# Minibinder mutations against a PIN domain-containing protein

The target is a PIN domain-containing protein from Collinsella.

Target sequence: MRAFLDTNFLLDCVLPGRPEHAAAQTIKGLVDVGLIEGVVSACSLKDAYYILTKQTGEARAREVVRDCLKSYSVEPLDQEACFTSAYSDEPDFEDGCIRAMAERAGVDFIITRDRAAFVRSTIKTFSPAEFIRAFPIPEE

Starting binder: NTAPYNAMDAYLDENMNSPEQQALKRRTKRIIRQVLKTMEFIEDEKENGEGDDNSDLRLRFFTLLLAYLQREFRRLVKEVLAQ

Co-folded model of the target and the binder:
Amino acid sequence: MRAFLDTNFLLDCVLPGRPEHAAAQTIKGLVDVGLIEGVVSACSLKDAYYILTKQTGEARAREVVRDCLKSYSVEPLDQEACFTSAYSDEPDFEDGCIRAMAERAGVDFIITRDRAAFVRSTIKTFSPAEFIRAFPIPEE
Amino acid sequence: NTAPYNAMDAYLDENMNSPEQQALKRRTKRIIRQVLKTMEFIEDEKENGEGDDNSDLRLRFFTLLLAYLQREFRRLVKEVLAQ
């Protein structure tokens, strides 16, 4: 199964104070064992780096990006995605690009807390907590 | 269909030497049983008209999880054979 993972998921995994940290780490564990193929946009790596630099320092932010490159496939923002968004009726150009990237990646679902960003897509969305409730993992 | 799993389980019972391997076997068996019960529950919901839009996606996920757990069991058998 392939999942598109948004910027907030990347932050939820690495920032313990975030409410969805535990659920995000559980999903990261599913990626680590190969049950889920994680896909991220290159835009999300850039945004996560920027945010983490301010909160944790540049050295930590760069380490997190390196770990993401080991864990996930990276979907590029290219002319095709920009073209798709520019000719859609989506009010937010960046949201349209991200939707186009998720659809092109052929993902089975999207991990996001911002369902409104993907309203133009038929791809199912789950917050980290919603995913864990819908796909309960047996405990040891 | 549990026939291949039962054969591996019996082989492990006869050939395992370590408490760590025994604990891993017990844990993996328990999780496999829970996954099978979850899949049965989802299938029953669909047949009773109580399923939702995510039922097929959930069955795919637990099928993959079951396949992963069966690979872990085969890996344990290979480790015992290499002793």
């Amino acid at each position: 199964m392939r999942a598109f993972l948004d910027t907030n998921f990347l932050l939820d995994c690495v920032l313990p104070g975030r409410p969805e940290h535990a659920a995000a780490q559980t999903i990261k564990g599913l990626v680590d064992v190969g049950l889920i193929e994680g896909v991220v946009s290159a835009c999300s790596l850039k945004d996560a780096y920027y945010i983490l630099t301010k909160q944790t320092g540049e050295a930590r932010a760069r380490e997190v990006v390196r770990d993401c490159l080991k864990s996930y496939s990276v979907e590029p923002l290219d002319q095709e995605a920009c073209f798709t968004s520019a000719y859609s009726d989506e009010p937010d150009f960046e949201d349209g690009c991200i939707r186009a990237m998720a659809e092109r990646a052929g993902v089975d679902f999207i991990i996001t807390r911002d369902r409104a960003a993907f309203v133009r897509s038929t791809i199912k969305t789950f917050s980290p907590a919603e995913f864990i409730r819908a796909f309960p993992i047996p405990e040891e | 269909n549990t026939a291949p799993y039962n054969a591996m389980d019996a082989y492990l019972d006869e050939n395992m030497n370590s408490p760590e391997q025994q604990a891993l076997k017990r844990r993996t068996k328990r999780i496999i049983r829970q996954v099978l019960k979850t899949m049965e529950f989802i299938e029953d919901e669909k047949e009773n008209g109580e399923g939702d839009d995510n039922s097929d996606l959930r069955l795919r996920f637990f099928t993959l999880l079951l396949a992963y757990l069966q690979r872990e069991f085969r890996r344990l058998v290979k480790e015992v054979l290499a002793q």

All structures and binding outcomes here are computational predictions, and none has been measured.

## Valine in place of Leu57

With the starting binder as the baseline, should valine in place of Leu57 go into affinity maturation?

Result: No; it is predicted to undermine binding severely. Leu57, on binder helix 3, nestles against target Met1, Phe109, Phe126 and Phe135, whereas the mutant cannot be placed reliably. The shorter valine probably fails to fill this hydrophobic patch.

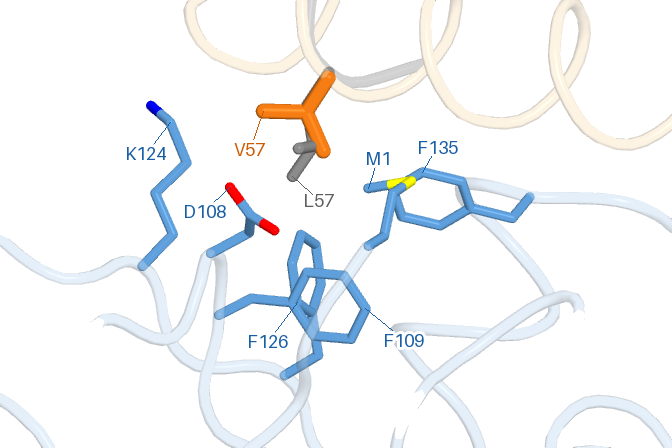
Valine (orange) in place of Leu57 (gray), with target residues including Met1, Phe109, Phe126 and Phe135 (blue). Throughout, dashed lines are the polar contacts of just the one model drawn; the discussion ignores those that don't recur across predictions.

## Tyrosine in place of Asp53

Does tyrosine in place of Asp53 retain, exceed or fall short of the baseline's binding?

Result: Predicted binding exceeds it, and this mutant becomes the baseline. Asp53, on helix 3, makes a backbone hydrogen bond to target Lys124. Tyrosine instead lies against that lysine and hydrogen-bonds to the backbone of target Asp108, roles that suit a ring bearing a hydroxyl.

Helix 2 contacts also shift: binder Gln34 gains a hydrogen bond to target Pro138, Lys37 meets the same proline, and Phe41 meets target Pro136. Binder Arg27, Ile31 and, on helix 3, Asn54 lose packing.

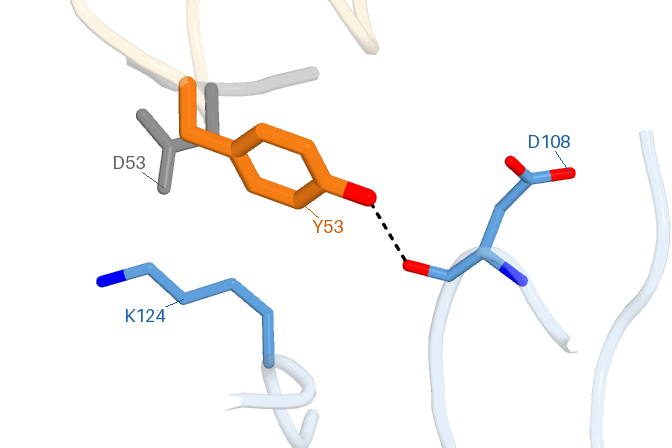
Tyrosine in place of Asp53 near target Asp108 and Lys124, with the old binder overlaid on the new pose.

## Glutamate in place of Asn54

Would glutamate in place of Asn54 be a step backward?

Result: No, it is a predicted step forward and joins Tyr53 in the baseline. Asn54, on helix 3, only grazes target Lys124 and Phe126. Glutamate forms a salt bridge with the lysine and rests against the ring, so both charge and length may help. Binder Arg58 also gains contact with target Ala134.

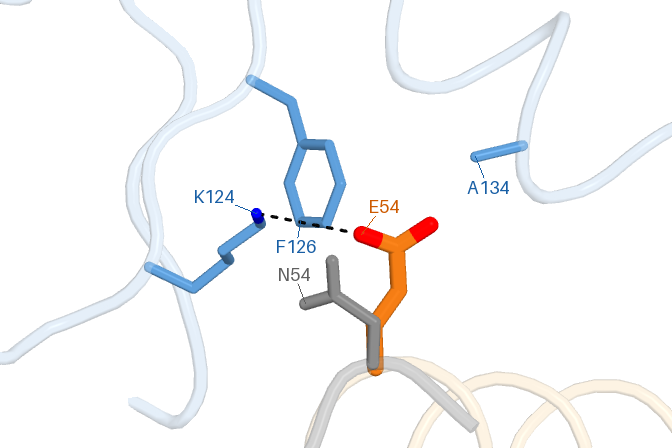
Glutamate in place of Asn54, with target Lys124, Phe126 and Ala134.

## Methionine in place of Gln34

How does methionine in place of Gln34 compare with the baseline in affinity?

Result: Predicted affinity matches closely, and the baseline stays. Both side chains touch target Pro138 from helix 2, but methionine gives up the hydrogen bond to its backbone, suggesting that this bond is dispensable. Binder Arg60 also loses contact with target Met1.

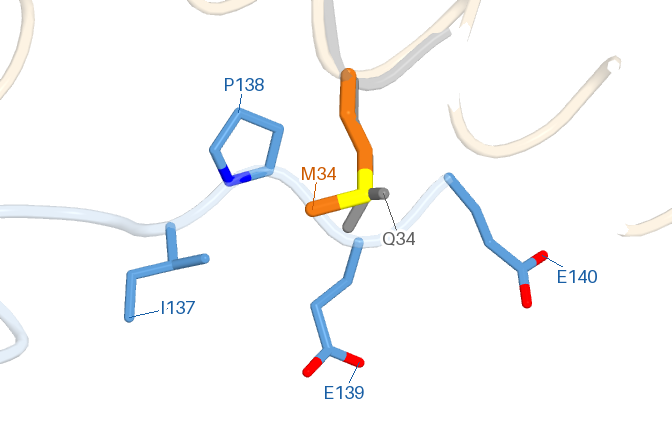
Methionine in place of Gln34, with target Ile137 through Glu140.

## Phenylalanine in place of Leu57

How does phenylalanine in place of Leu57 rate as a mutation?

Result: Very harmful, according to the prediction. Leucine fits against target Met1, Phe109 and Phe135, but the mutant has no dependable bound structure. Since valine also fares badly, this patch seems to select for shape as well as hydrophobicity.

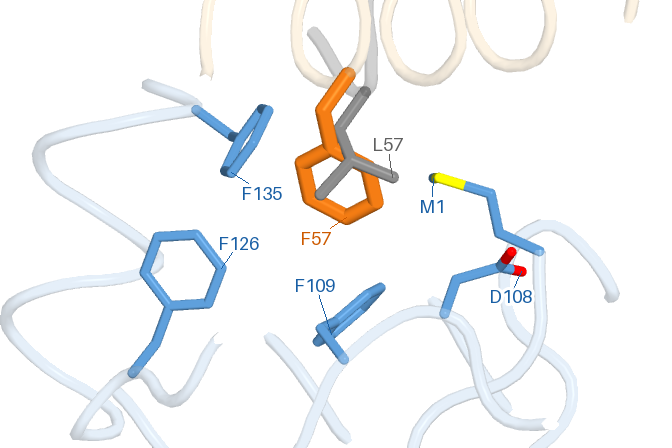
Phenylalanine in place of Leu57, with target Met1, Phe109, Phe126 and Phe135.

## Tryptophan in place of Arg58

Should tryptophan in place of Arg58 be carried forward?

Result: No; modelled binding drops sharply. Arg58, on helix 3, lies along target Ala134 and Phe135. No convincing complex emerges with tryptophan, perhaps because its rigid rings cannot follow the path of arginine's flexible chain.

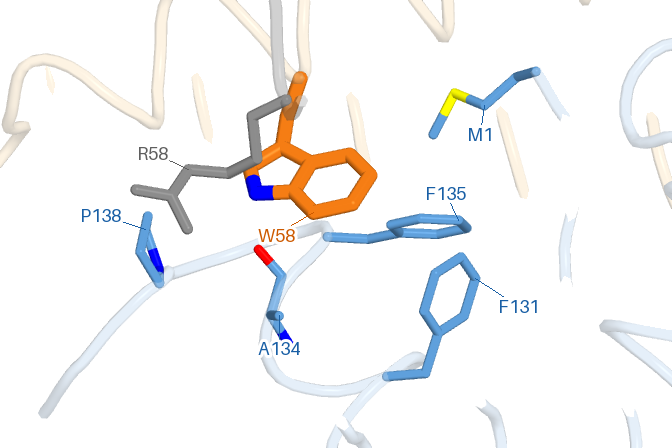
Tryptophan in place of Arg58, with target Phe131, Ala134 and Phe135.

## Lysine in place of Arg33

Does lysine in place of Arg33 retain, exceed or fall short of the baseline's binding?

Result: It falls far short in the prediction. Arg33, on helix 2, only brushes target Glu140, and lysine finds no lasting partner. Binder Gln34 loses its hydrogen bond, Lys37 and Phe41 lose packing against target Pro138 and Pro136 respectively, and binder Ile31 meets Pro138 instead. The slight original contact does not explain so large an effect.

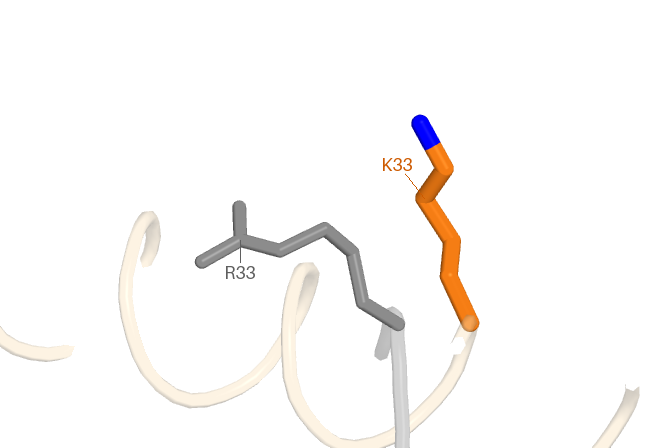
Lysine in place of Arg33, with the old binder overlaid on the new pose and no target residue near enough to draw.

## Lysine in place of Phe41

Would lysine in place of Phe41 be a step backward?

Result: Yes, predicted binding worsens greatly. Phe41, on helix 2, covers target Pro136 and Pro138, while lysine holds no stable contact. Aromatic rings pair well with proline, and a charged chain is probably a poor substitute. Target Pro138 also loses its hydrogen bond with binder Gln34 and exchanges binder Lys37 for Ile31.

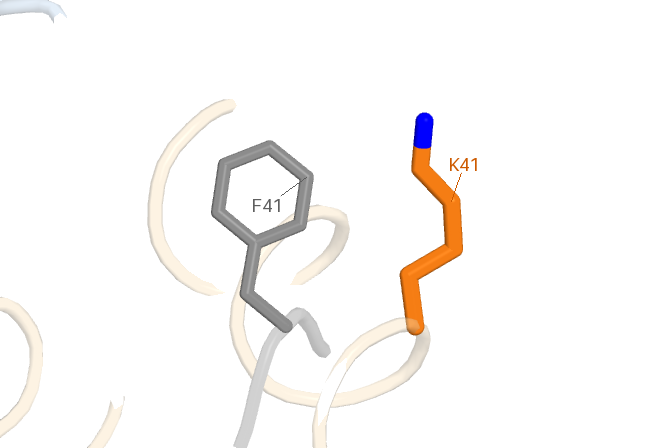
Lysine in place of Phe41, with the old binder overlaid on the new pose and no target residue near enough to draw.

## Leucine in place of Phe62

How does leucine in place of Phe62 compare with the baseline in affinity?

Result: Its computed affinity falls short. Phe62, on helix 3, presses against target Phe135 and Pro136. Leucine leaves the former and scarcely reaches the latter, suggesting that the larger ring is needed to span both.

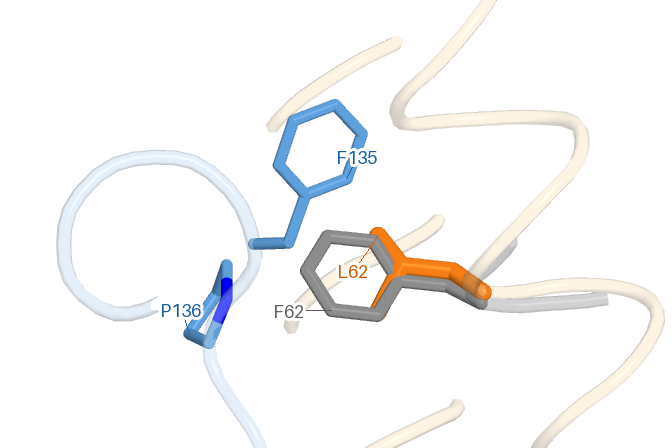
Leucine in place of Phe62, with target Phe135 and Pro136.

## Aspartate in place of Tyr53

How does aspartate in place of Tyr53 rate, now that Glu54 is present?

Result: It is predicted to be very harmful. Aspartate forms a salt bridge with target Lys124, which apparently cannot make up for tyrosine's packing there and its hydrogen bond to target Asp108. The contacts that binder Gln34, Lys37 and Phe41 gain with tyrosine also vanish, while binder Ile31 and Val35 settle against target Pro138.

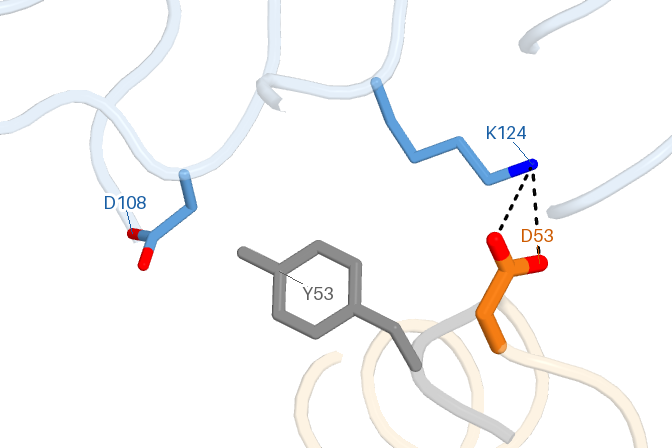
Aspartate in place of Tyr53, with target Asp108 and Lys124.

## Valine in place of Thr38

Should valine in place of Thr38 go into affinity maturation?

Result: It is optional; predicted binding is about the same, and the baseline keeps threonine. On helix 2, valine turns a marginal touch on target Pro138 into nonpolar packing, which seems to add little.

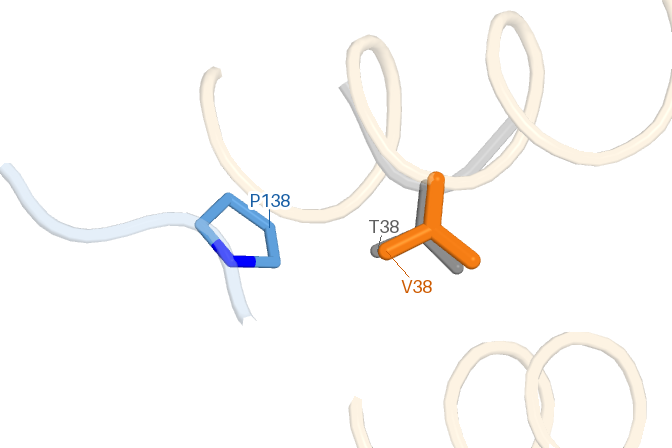
Valine in place of Thr38, with target Pro138.

## Aspartate in place of Glu54

Does aspartate in place of Glu54 retain, exceed or fall short of the baseline's binding?

Result: Modelled binding falls short. Aspartate keeps the salt bridge and lies against target Lys124, but no longer reaches target Phe126. As the similarly short asparagine also trails glutamate, the extra methylene probably matters.

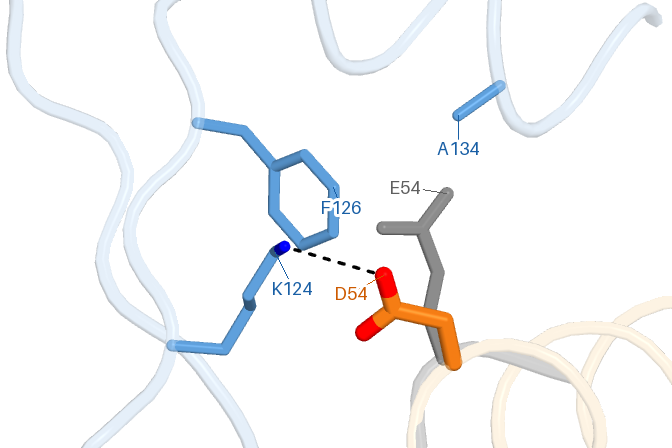
Aspartate in place of Glu54, with target Lys124, Phe126 and Ala134.

## Glycine in place of Tyr53

Would glycine in place of Tyr53 be a step backward?

Result: Yes, a large one in predicted binding. Glycine keeps neither contact with target Asp108 and Lys124. As with aspartate, binder Gln34, Lys37 and Phe41 lose interactions while Ile31 meets target Pro138, suggesting that tyrosine helps orient the whole binder.

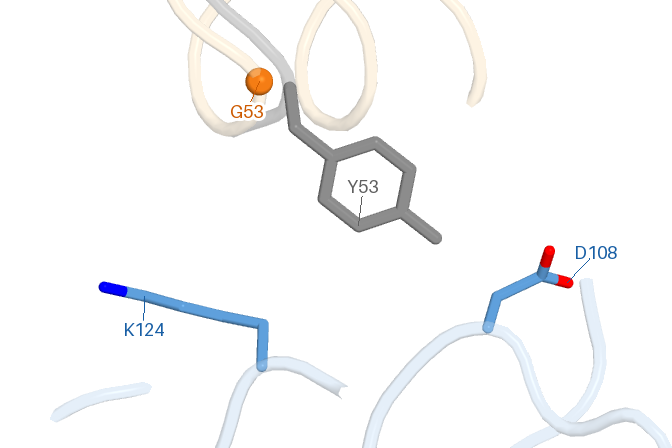
Glycine in place of Tyr53, with target Asp108 and Lys124.

## Isoleucine in place of Arg58

How does isoleucine in place of Arg58 compare with the baseline in affinity?

Result: It is expected to fall far short. Isoleucine still touches target Phe135 but loses Ala134, and binder Gln34, Lys37 and Phe41 give up interactions with the target prolines. Together with the tryptophan mutant, this suggests a need for arginine's slender reach or its charge.

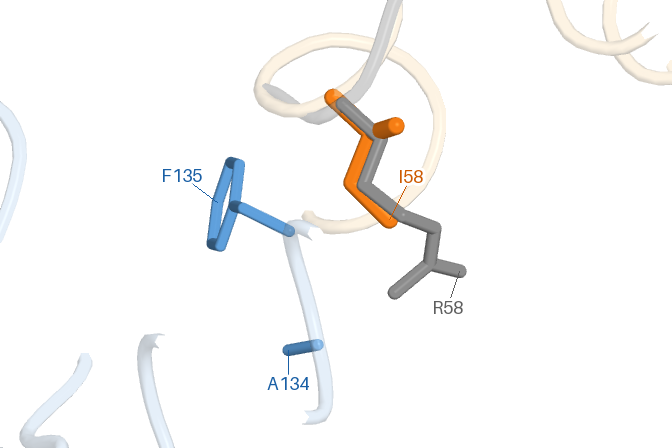
Isoleucine in place of Arg58, with target Ala134 and Phe135.

## Leucine in place of Thr38

How does leucine in place of Thr38 rate as a mutation?

Result: Neutral in the prediction, so the baseline stays. Leucine sits against target Pro138, which threonine only skims, and binder Leu65 gains target Ile137. Binder Arg58 and Phe62 lose target Ala134 and Phe135 respectively, possibly offsetting those gains, although valine's added packing brings no benefit either.

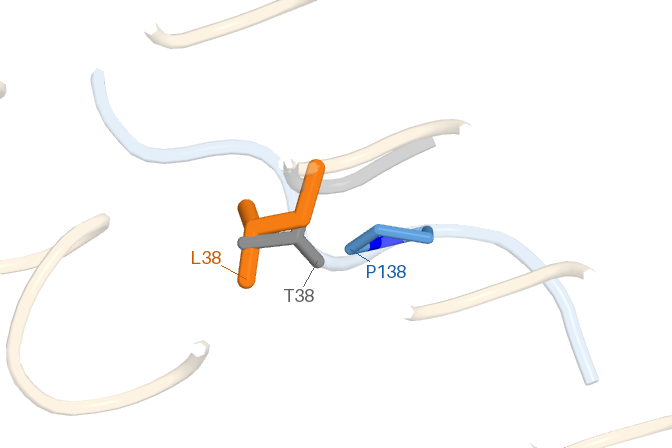
Leucine in place of Thr38, with target Pro138.

## Leucine in place of Phe61

Should leucine in place of Phe61 be carried forward?

Result: No; it greatly weakens predicted binding. Phe61, on helix 3, sits among target Met1, Leu30, Phe135 and Ile137. The mutant has no reliable placement, probably because leucine underfills this hydrophobic cluster.

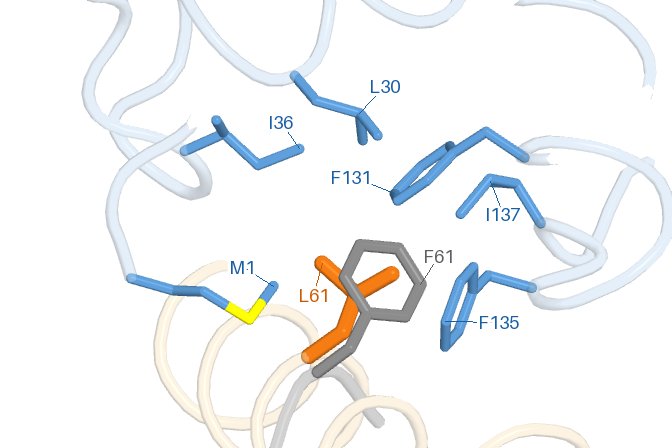
Leucine in place of Phe61, with target Met1, Leu30, Phe135 and Ile137.

## Isoleucine in place of Phe61

Does isoleucine in place of Phe61 retain, exceed or fall short of the baseline's binding?

Result: Computed binding falls far short. The bound arrangement is again uncertain, so new contacts cannot be assigned. Isoleucine branches differently from leucine but likewise lacks the broad ring that spans target Leu30 and Phe135.

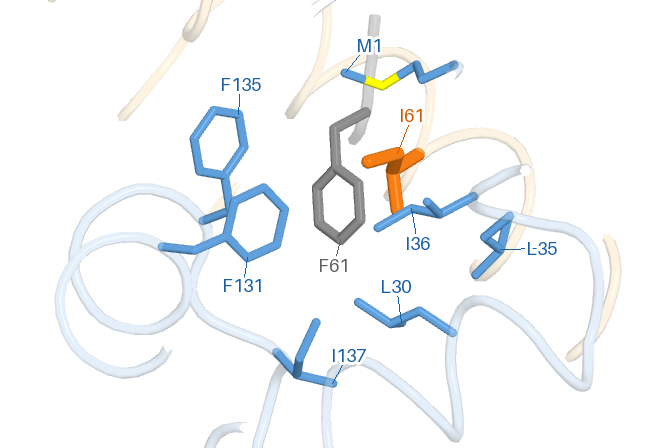
Isoleucine in place of Phe61, overlaid on the baseline pose, with target Met1, Leu30, Phe135 and Ile137.

## Valine in place of Phe61

Would valine in place of Phe61 be a step backward?

Result: Yes, predicted binding worsens severely. Valine is smaller still and yields no trustworthy complex. All three aliphatic replacements point to a need for phenylalanine's size or aromatic face.

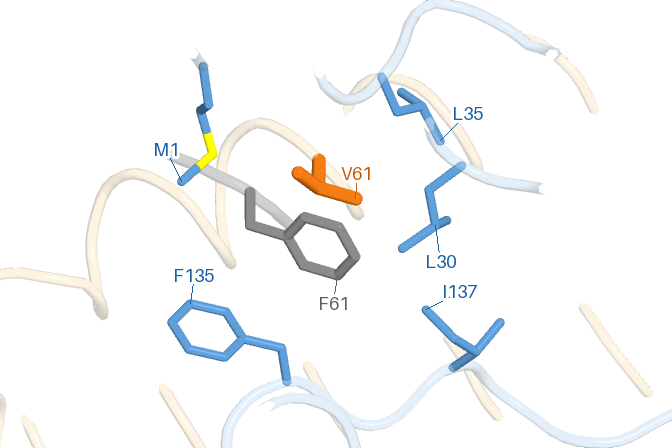
Valine in place of Phe61, overlaid on the baseline pose, with target Met1, Leu30, Phe135 and Ile137.

## Tyrosine in place of Asp53 with glutamate in place of Asn54

The best design carries these two mutations and is predicted to bind far better than the starting binder, with a confidently modelled interface.

Final binder: NTAPYNAMDAYLDENMNSPEQQALKRRTKRIIRQVLKTMEFIEDEKENGEGDYESDLRLRFFTLLLAYLQREFRRLVKEVLAQ

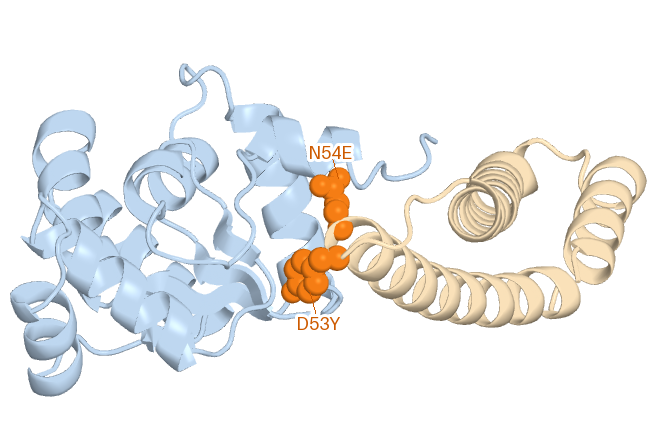
The final complex, with the target pale blue, the binder pale orange, and binder Tyr53 and Glu54 as orange spheres.

The predictions favor a closely fitted hydrophobic core on binder helix 3: leucine at 57 against target Met1, Phe109 and Phe135, phenylalanine at 61 against target Met1, Leu30, Phe135 and Ile137, and phenylalanine at 62 across target Phe135 and Pro136. Beside it, they favor tyrosine at 53 for target Asp108 and Lys124, glutamate at 54 to reach both target Lys124 and Phe126, and arginine at 58 along target Ala134 and Phe135.

On helix 2, they favor phenylalanine at 41 over the target prolines and, for unclear reasons, arginine at 33. Positions 34 and 38 tolerate the nonpolar replacements tried, without gain. The predictions argue against removing these aromatic rings, resizing Leu57, shortening Glu54 or exchanging Arg58 for a bulky hydrophobic residue.